Mutating a minibinder against 7,8-dihydroneopterin aldolase

An isoleucine at the end of a short helix marks this site on 7,8-dihydroneopterin aldolase from a Poribacteria bacterium, its greasy side chain standing out among polar and charged neighbours. A script mutated a 68-residue minibinder against it, building each variant on the best design so far, the incumbent. All structures and binding effects here were computed, and only experiments could confirm them.

Target sequence: MDKITIKGIRFHGYHGIHSAERKIGQKYEVDLKISLDLSTAGKNDDLTKTIDYAKIVDMVLEIGTKRSFHLFEALAESIATQILTQTLAVKVQIAVKKLSPPIEIPINYAGVEITRTKNKIVRKNQA

Starting binder: MSFEEYLDVVREVKGHKGLLRMILRHFLEKNGVENAEEIMRASKLMSADELFDFLIALIKRVKKERSQ

Folding the sequences together gives this model.
């Protein structure tokens, strides 16, 4: 399936299980692969049949800087849900990286990668 | 974040080298401290107590420099 790719969305976010992480924050990086059929938009030069990547970046920055999650899994889930519910996207792959994880041994990053499909999210659950 | 808020958070996490290094990186970037990468590399070799003392002293020094 065709994809729109957006890589290297960086922002300062306030997420983590430690209160210091949520007070100080750190740099995050988000990568996206957004699946949809692009054939109509491409054949007809029709902006109504695709996704505005600038709007996607705005969604990521809004969630990433204005919300505070304990888990970067929850941050990733929230972004995926917003994209699937507000756009023509059929499927989204999202990677979220914490670039200064607070562990004693230095590492380059800690991250999570998830894949979500539109119809399964709506029925996931719950009470 | 104010300098006093930095000092409060640093004191809150005394003994936790990972959190101290996270705060150090943020402080260096926020305040545009020269040689930030060298300082981060040197912090790998410090104990948690050494890093705590270093970070407190760094924050106070930058605060003094900026209050002129």
């Amino acid at each position: 399936m065709d994809k729109i790719t957006i890589k290297g969305i960086r922002f300062h976010g306030y997420h983590g299980i430690h209160s210091a992480e949520r007070k100080i924050g750190q740099k995050y990086e988000v990568d996206l692969k957004i699946s949809l059929d692009l054939s109509t938009a491409g054949k007809n030069d029709d902006l109504t049949k695709t996704i505005d990547y600038a709007k996607i970046v705005d969604m990521v920055l809004e969630i990433g800087t204005k919300r505070s999650f304990h888990l970067f899994e929850a941050l990733a889930e929230s972004i995926a849900t917003q994209i699937l519910t507000q756009t023509l996207a059929v499927k989204v792959q999202i990677a979220v990286k914490k670039l200064s994880p607070p562990i004693e041994i230095p590492i380059n990053y800690a991250g999570v990668e998830i894949t979500r499909t539109k119809n399964k999210i709506v029925r996931k659950n719950q009470a | 974040m104010s300098f006093e808020e930095y000092l409060d958070v640093v004191r809150e996490v005394k003994g936790h080298k990972g959190l101290l290094r996270m705060i150090l990186r943020h402080f260096l970037e926020k305040n545009g401290v020269e040689n930030a990468e060298e300082i981060m590399r040197a912090s790998k070799l410090m104990s948690a107590d050494e890093l705590f003392d270093f970070l407190i002293a760094l924050i106070k020094r930058v605060k003094k420099e900026r209050s002129q």

In the starting model, binder Met1, Tyr6, Val9, Met22 and His26 surrounded that isoleucine, target Ile24. The binder's second helix also reached target His18 and the loop carrying target Pro102 and Glu104.

The first variant changed methionine 22 to isoleucine and arginine 25 to histidine, and predicted affinity was lower. On the second helix, binder Met22 had lain against target Ala20, Glu21, Ile24 and Pro102, while binder Arg25 hydrogen-bonded to target Ser100. The shorter replacements may have lacked the reach, but the variant could not be placed reliably on the target.

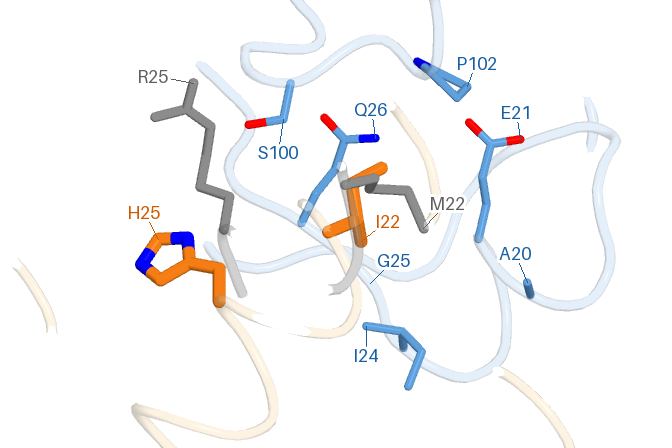
Methionine 22 to isoleucine and arginine 25 to histidine near target Ile24, Ser100 and Pro102, with old side chains gray, new ones orange and target residues blue. Only one of the repeated predictions is pictured each time, with dashes for its possible hydrogen bonds; some don't hold up in repeat predictions, and the text doesn't count them.

Changing glutamate 12 to aspartate and leucine 19 to lysine was predicted to be damaging. Binder Glu12, on the first helix, had formed a salt bridge with target Lys23, and binder Leu19, on the second, had rested against target His18 and Pro102. Putting a charge against those rings could be costly, though no dependable pose emerged to show it.

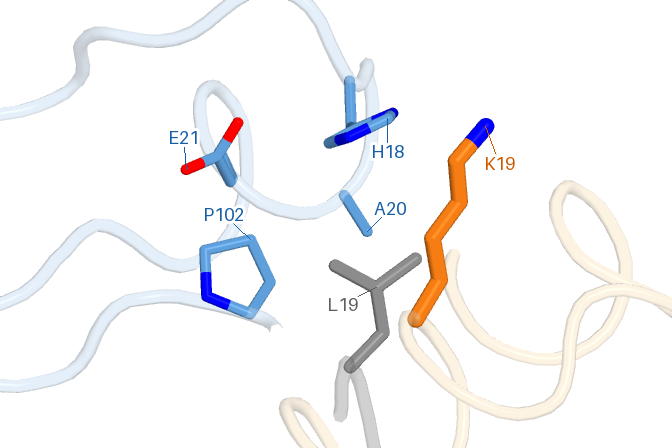
Leucine 19 to lysine beside target His18, Glu21 and Pro102.

Asparagine 35 to glycine left predicted affinity about the same, and the incumbent stayed. This binder loop residue had made no lasting contact with the target, which may explain the tolerance. The variant's binding geometry was uncertain.

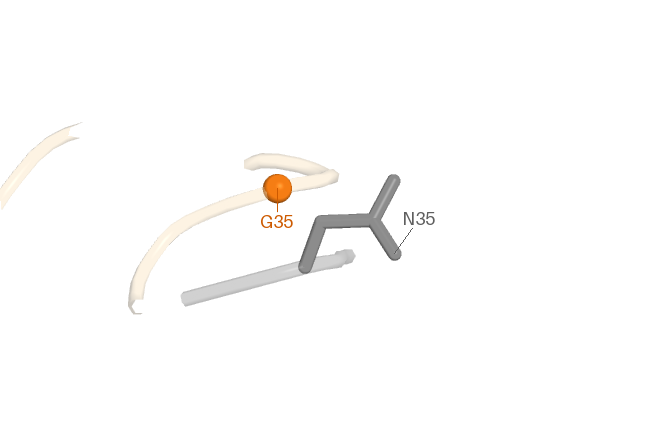
Asparagine 35 to glycine, with no target residue close enough to draw.

With leucine 19 to alanine alone, predicted affinity was lower. Alanine is nonpolar too, but its methyl group probably could not fill the space that leucine had occupied against target His18 and Pro102. The new complex was too uncertain to confirm this.

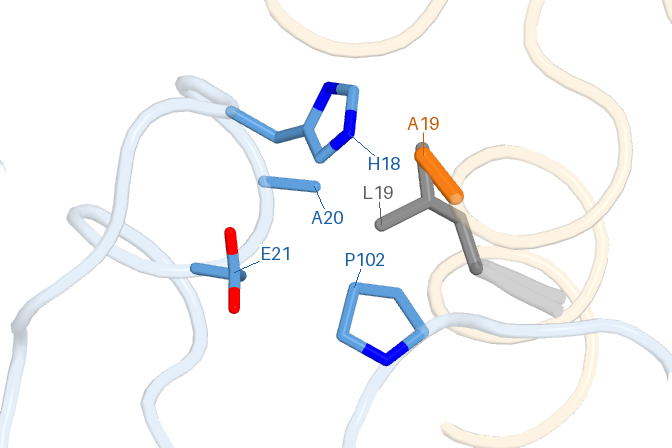
Leucine 19 to alanine beside target His18 and Pro102.

Lysine 17 to alanine, leucine 19 to glycine and arginine 25 to glutamate were together predicted to be damaging. The original side chains had met target Glu104, the His18 and Pro102 pair, and Ser100, respectively. Lost packing, a reversed charge or a helix loosened by glycine could each have mattered, and there was no trustworthy pose to inspect.

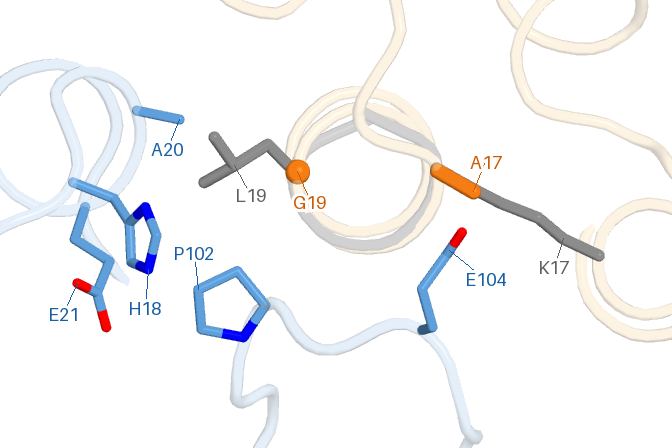
Leucine 19 to glycine and lysine 17 to alanine near target His18, Pro102 and Glu104.

The next variant changed valine 9 to isoleucine and histidine 26 to aspartate, and predicted affinity was higher, making it the incumbent. Binder Ile9, on the first helix, kept valine's contacts with target Ala20 and Ile24 while offering more nonpolar surface. Binder Asp26 still met target Ile24 but lacked histidine's contact with target His12.

The effects spread further. Binder Ile23 now settled against target Ala20 and Ile24, while binder Met1 and Tyr6 left target Ile24 and binder Glu12 lost its salt bridge to target Lys23. A better fit around the target helix seems plausible, although neither mutation can be credited alone.

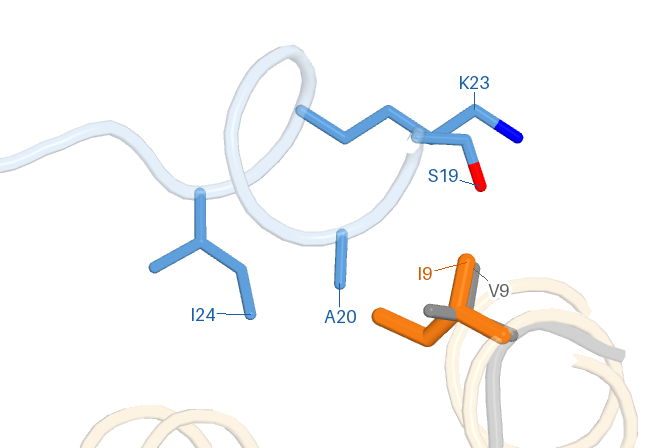
Valine 9 to isoleucine near target Ala20 and Ile24, with the old binder laid onto the new pose.

Combining leucine 19 to valine, methionine 22 to leucine, isoleucine 23 to glutamate and aspartate 26 to alanine gave far lower predicted affinity. These binder positions had together covered target His18, Ala20, Glu21, Ile24 and Pro102. No reliable arrangement was found, but shortening side chains and bringing a charge toward target Ala20 and Ile24 probably spoiled the nonpolar fit.

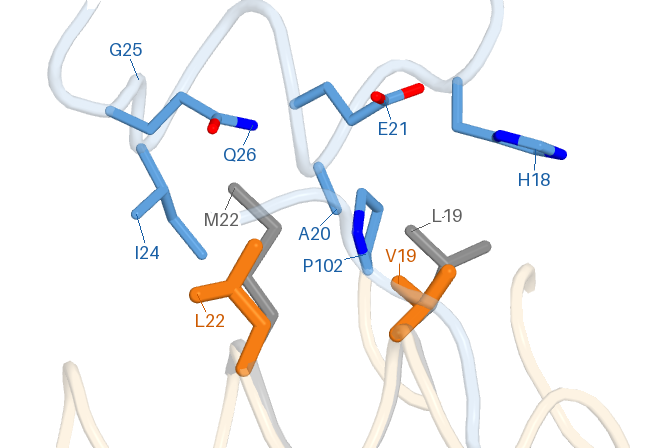
Methionine 22 to leucine and leucine 19 to valine near target His18, Ile24 and Pro102, with the variant laid onto the earlier design's pose.

Valine 13 to alanine, valine 33 to isoleucine and asparagine 35 to glycine were together predicted to be advantageous, and all were carried forward. Binder position 13 lies in the first helix and the others in a loop. None held a consistent target contact before or after, so the contacts do not explain the gain.

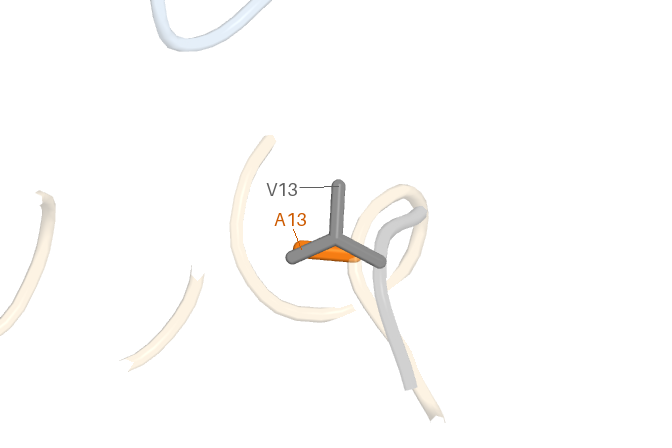
Valine 13 to alanine, with no target residue near enough to show.

When glycine 18 to asparagine was paired with leucine 19 to histidine, predicted affinity was much lower. Binder Gly18, on the second helix, had just grazed target Pro102, Ile103 and Glu104. Asparagine may have crowded that loop, and a polar ring may have suited target His18 and Pro102 less well than leucine. The pose remained unresolved.

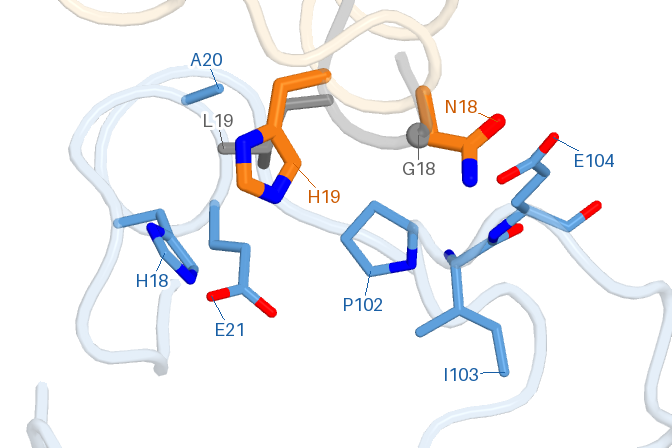
Leucine 19 to histidine and glycine 18 to asparagine near target His18, Pro102 and Ile103.

A variant carrying glutamate 12 to tyrosine, glycine 18 to asparagine and leucine 19 to isoleucine was predicted to be severely damaging. Binder Tyr12 only brushed target Ser19, to which glutamate had hydrogen-bonded in the incumbent. Binder Asn18 pressed against target Pro102, Ile103 and Glu104 and hydrogen-bonded to the Ile103 backbone. Binder Ile19 added target Glu21 to leucine's partners, and binder His16 settled onto target His18.

However, binder Lys17 lost its packing with target Glu104, as did binder Met22 with target Pro102. The new contacts may have come at the expense of more useful ones.

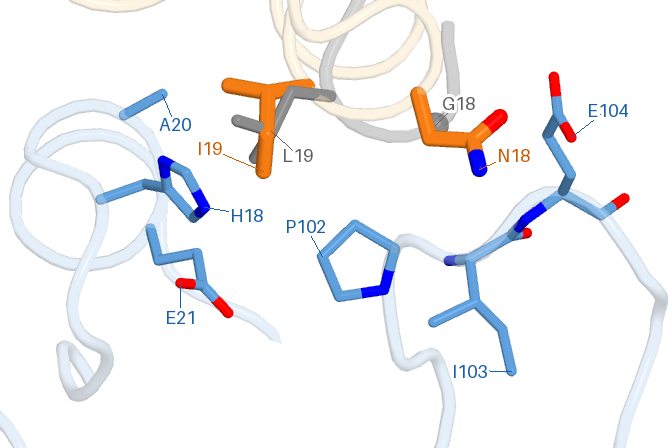
Leucine 19 to isoleucine and glycine 18 to asparagine near target His18, Glu21, Pro102 and Ile103.

Glutamate 12 to phenylalanine, lysine 17 to arginine, glycine 18 to asparagine and aspartate 26 to glutamine left predicted affinity far lower. Phenylalanine could not keep the side-chain hydrogen bond to target Ser19, and the salt bridge from binder Lys17 to target Glu104 may have been disturbed, as may binder Asp26's contact with target Ile24. Without a credible pose, the cause stayed open.

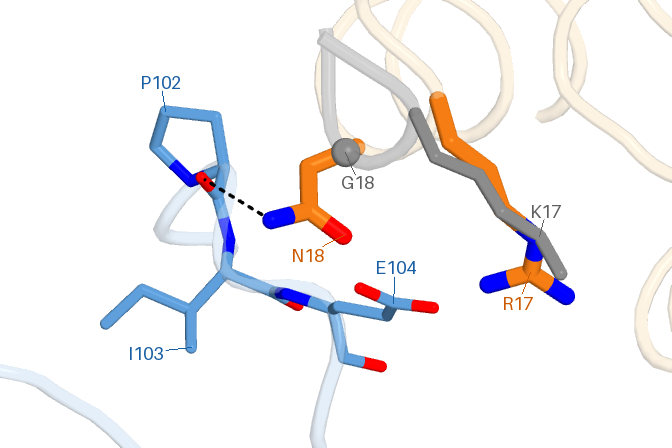
Glycine 18 to asparagine and lysine 17 to arginine beside target Pro102, Ile103 and Glu104.

Changing histidine 16 to asparagine, methionine 22 to serine, isoleucine 23 to valine and aspartate 26 to asparagine was predicted to be highly damaging. Binder His16 had only skimmed target His18 and Pro102, whereas the other residues had all touched target Ile24. Serine and valine presumably left that patch less well covered, though the variant's placement was unreliable.

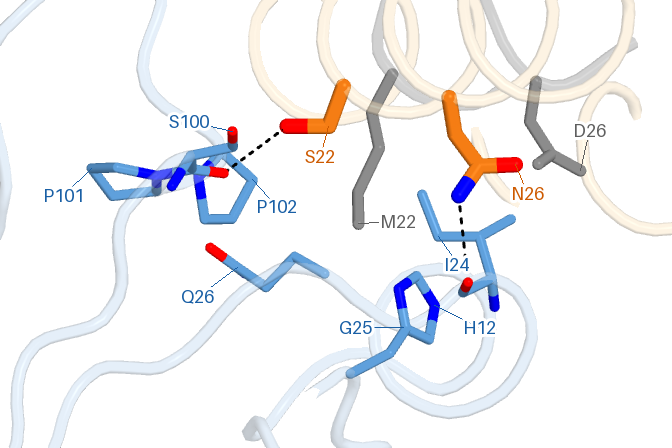
Methionine 22 to serine and aspartate 26 to asparagine near target His12, Ile24 and Pro102.

Glycine 18 to methionine, on its own, gave lower predicted affinity. The new side chain lay against target Pro102, Ile103 and Glu104, but packing was lost between binder Lys17 and target Glu104, and between binder Met22 and target Pro102. The same losses had appeared in a variant with asparagine here, suggesting that bulk at this position props the binder away from the loop.

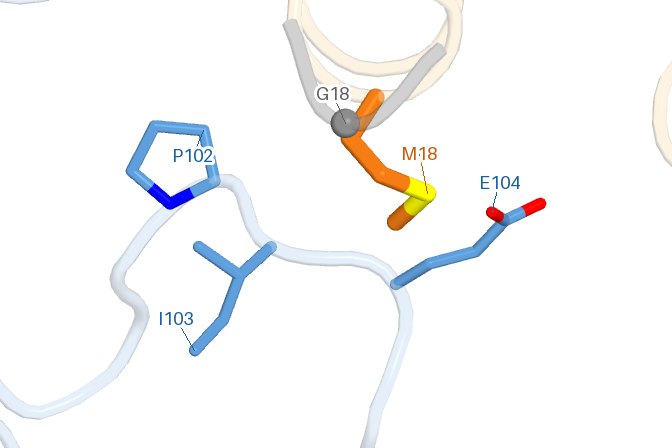
Glycine 18 to methionine beside target Pro102, Ile103 and Glu104.

The single mutation methionine 22 to leucine was predicted to be severely damaging. Binder Leu22 retained the contacts with target Glu21 and Ile24 but no longer reached Pro102. The two side chains are similar in size and both hydrophobic, so shape is the likely explanation: flexible, unbranched methionine can span the gap from the target's helix to its loop, whereas leucine forks and ends sooner.

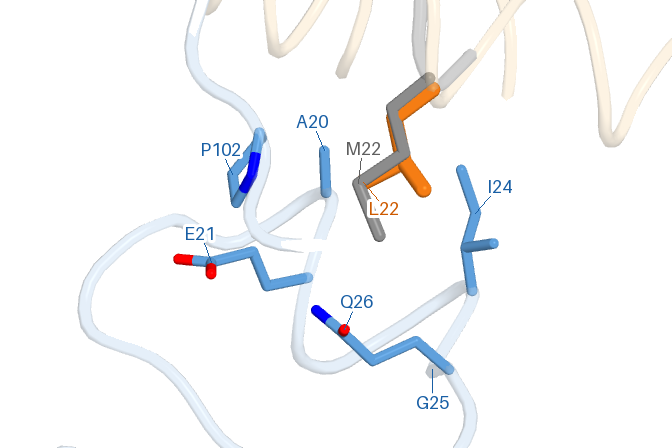
Methionine 22 to leucine among target Glu21, Ile24 and Pro102.

With histidine 16 to arginine, predicted affinity was higher, and this variant became the incumbent. From the loop before the binder's second helix, histidine had made only glancing contact with target His18 and Pro102. Arginine lay against target His18, and binder Met22 regained contact with target Ala20. Arginine's length probably helped it reach the histidine ring, which its flat guanidinium group is well suited to meet.

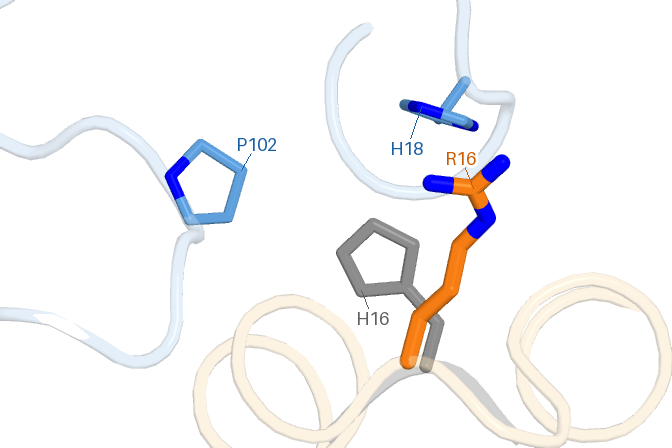
Histidine 16 to arginine near target His18 and Pro102.

Glutamate 12 to aspartate, glutamate 37 to tyrosine, leucine 45 to arginine and serine 67 to asparagine were jointly predicted to be advantageous, and all were kept. Binder Asp12 preserved the hydrogen bond to target Ser19 with a shorter side chain, perhaps sacrificing less flexibility to make it. Binder positions 37 and 45, in the third helix, and 67, in the tail, had no persistent target contact either way, so the source of the gain was unclear.

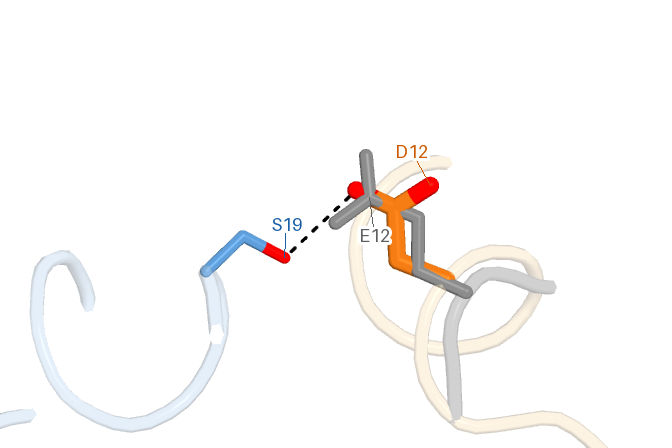
Glutamate 12 to aspartate beside target Ser19.

Leucine 19 to alanine, tried again on this incumbent, gave far lower predicted affinity. Binder Ala19 lost target His18 and scarcely reached Pro102. A new hydrogen bond from binder Asp12 to the backbone of target Ser19 apparently could not make up for the missing nonpolar bulk.

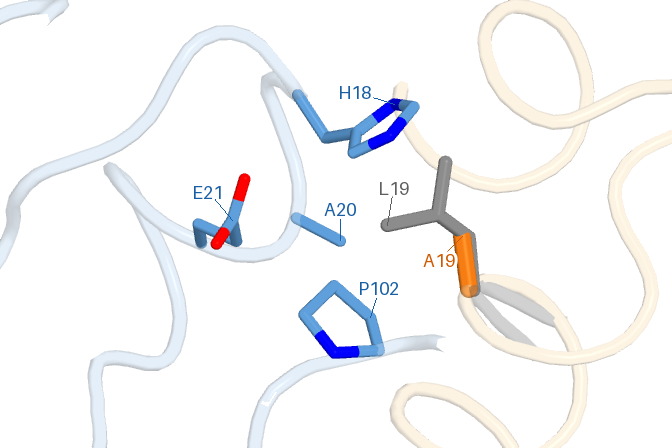
Leucine 19 to alanine near target His18, Ala20, Glu21 and Pro102.

The best design overall therefore carried Ile9, Asp12, Ala13, Arg16, Asp26, Ile33, Gly35, Tyr37, Arg45 and Asn67. Its predicted affinity was far higher than the starting binder's, and its interface was modelled with confidence.

Final binder: MSFEEYLDIVRDAKGRKGLLRMILRDFLEKNGIEGAYEIMRASKRMSADELFDFLIALIKRVKKERNQ

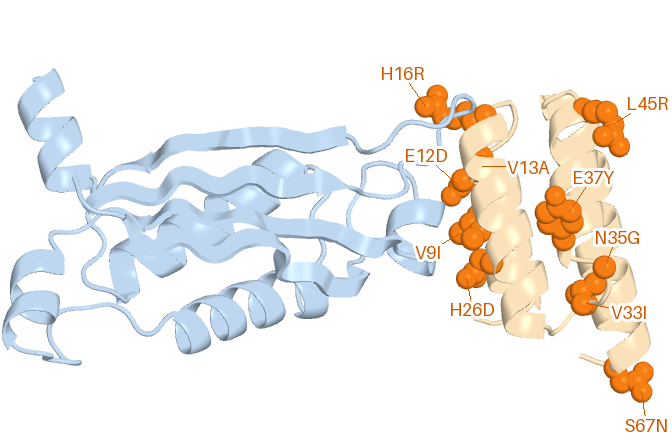
The whole final complex, with the target pale blue, the binder pale orange and side chains that differ from the start as orange spheres.

For this target, the predictions favored a closely fitted nonpolar centre: leucine at binder position 19 against target His18 and Pro102, and methionine at 22 bridging target Ala20, Glu21 and Ile24 to Pro102. Binder Ile9 and Ile23 covered target Ala20 and Ile24, with binder Asp26 alongside, though these positions were only tested in combinations. Around the edge, polar side chains fitted: binder Arg16 packed and hydrogen-bonded with target His18, binder Asp12 hydrogen-bonded to target Ser19, binder Lys17 lay against target Glu104, and binder Glu5 formed a salt bridge with target Lys23.

The predictions also favored keeping glycine at binder position 18, since every variant with a side chain there fared worse. They argued against shrinking binder Leu19, putting polar groups at binder positions 19, 22 or 23, and replacing binder Met22 even with a residue as similar as leucine.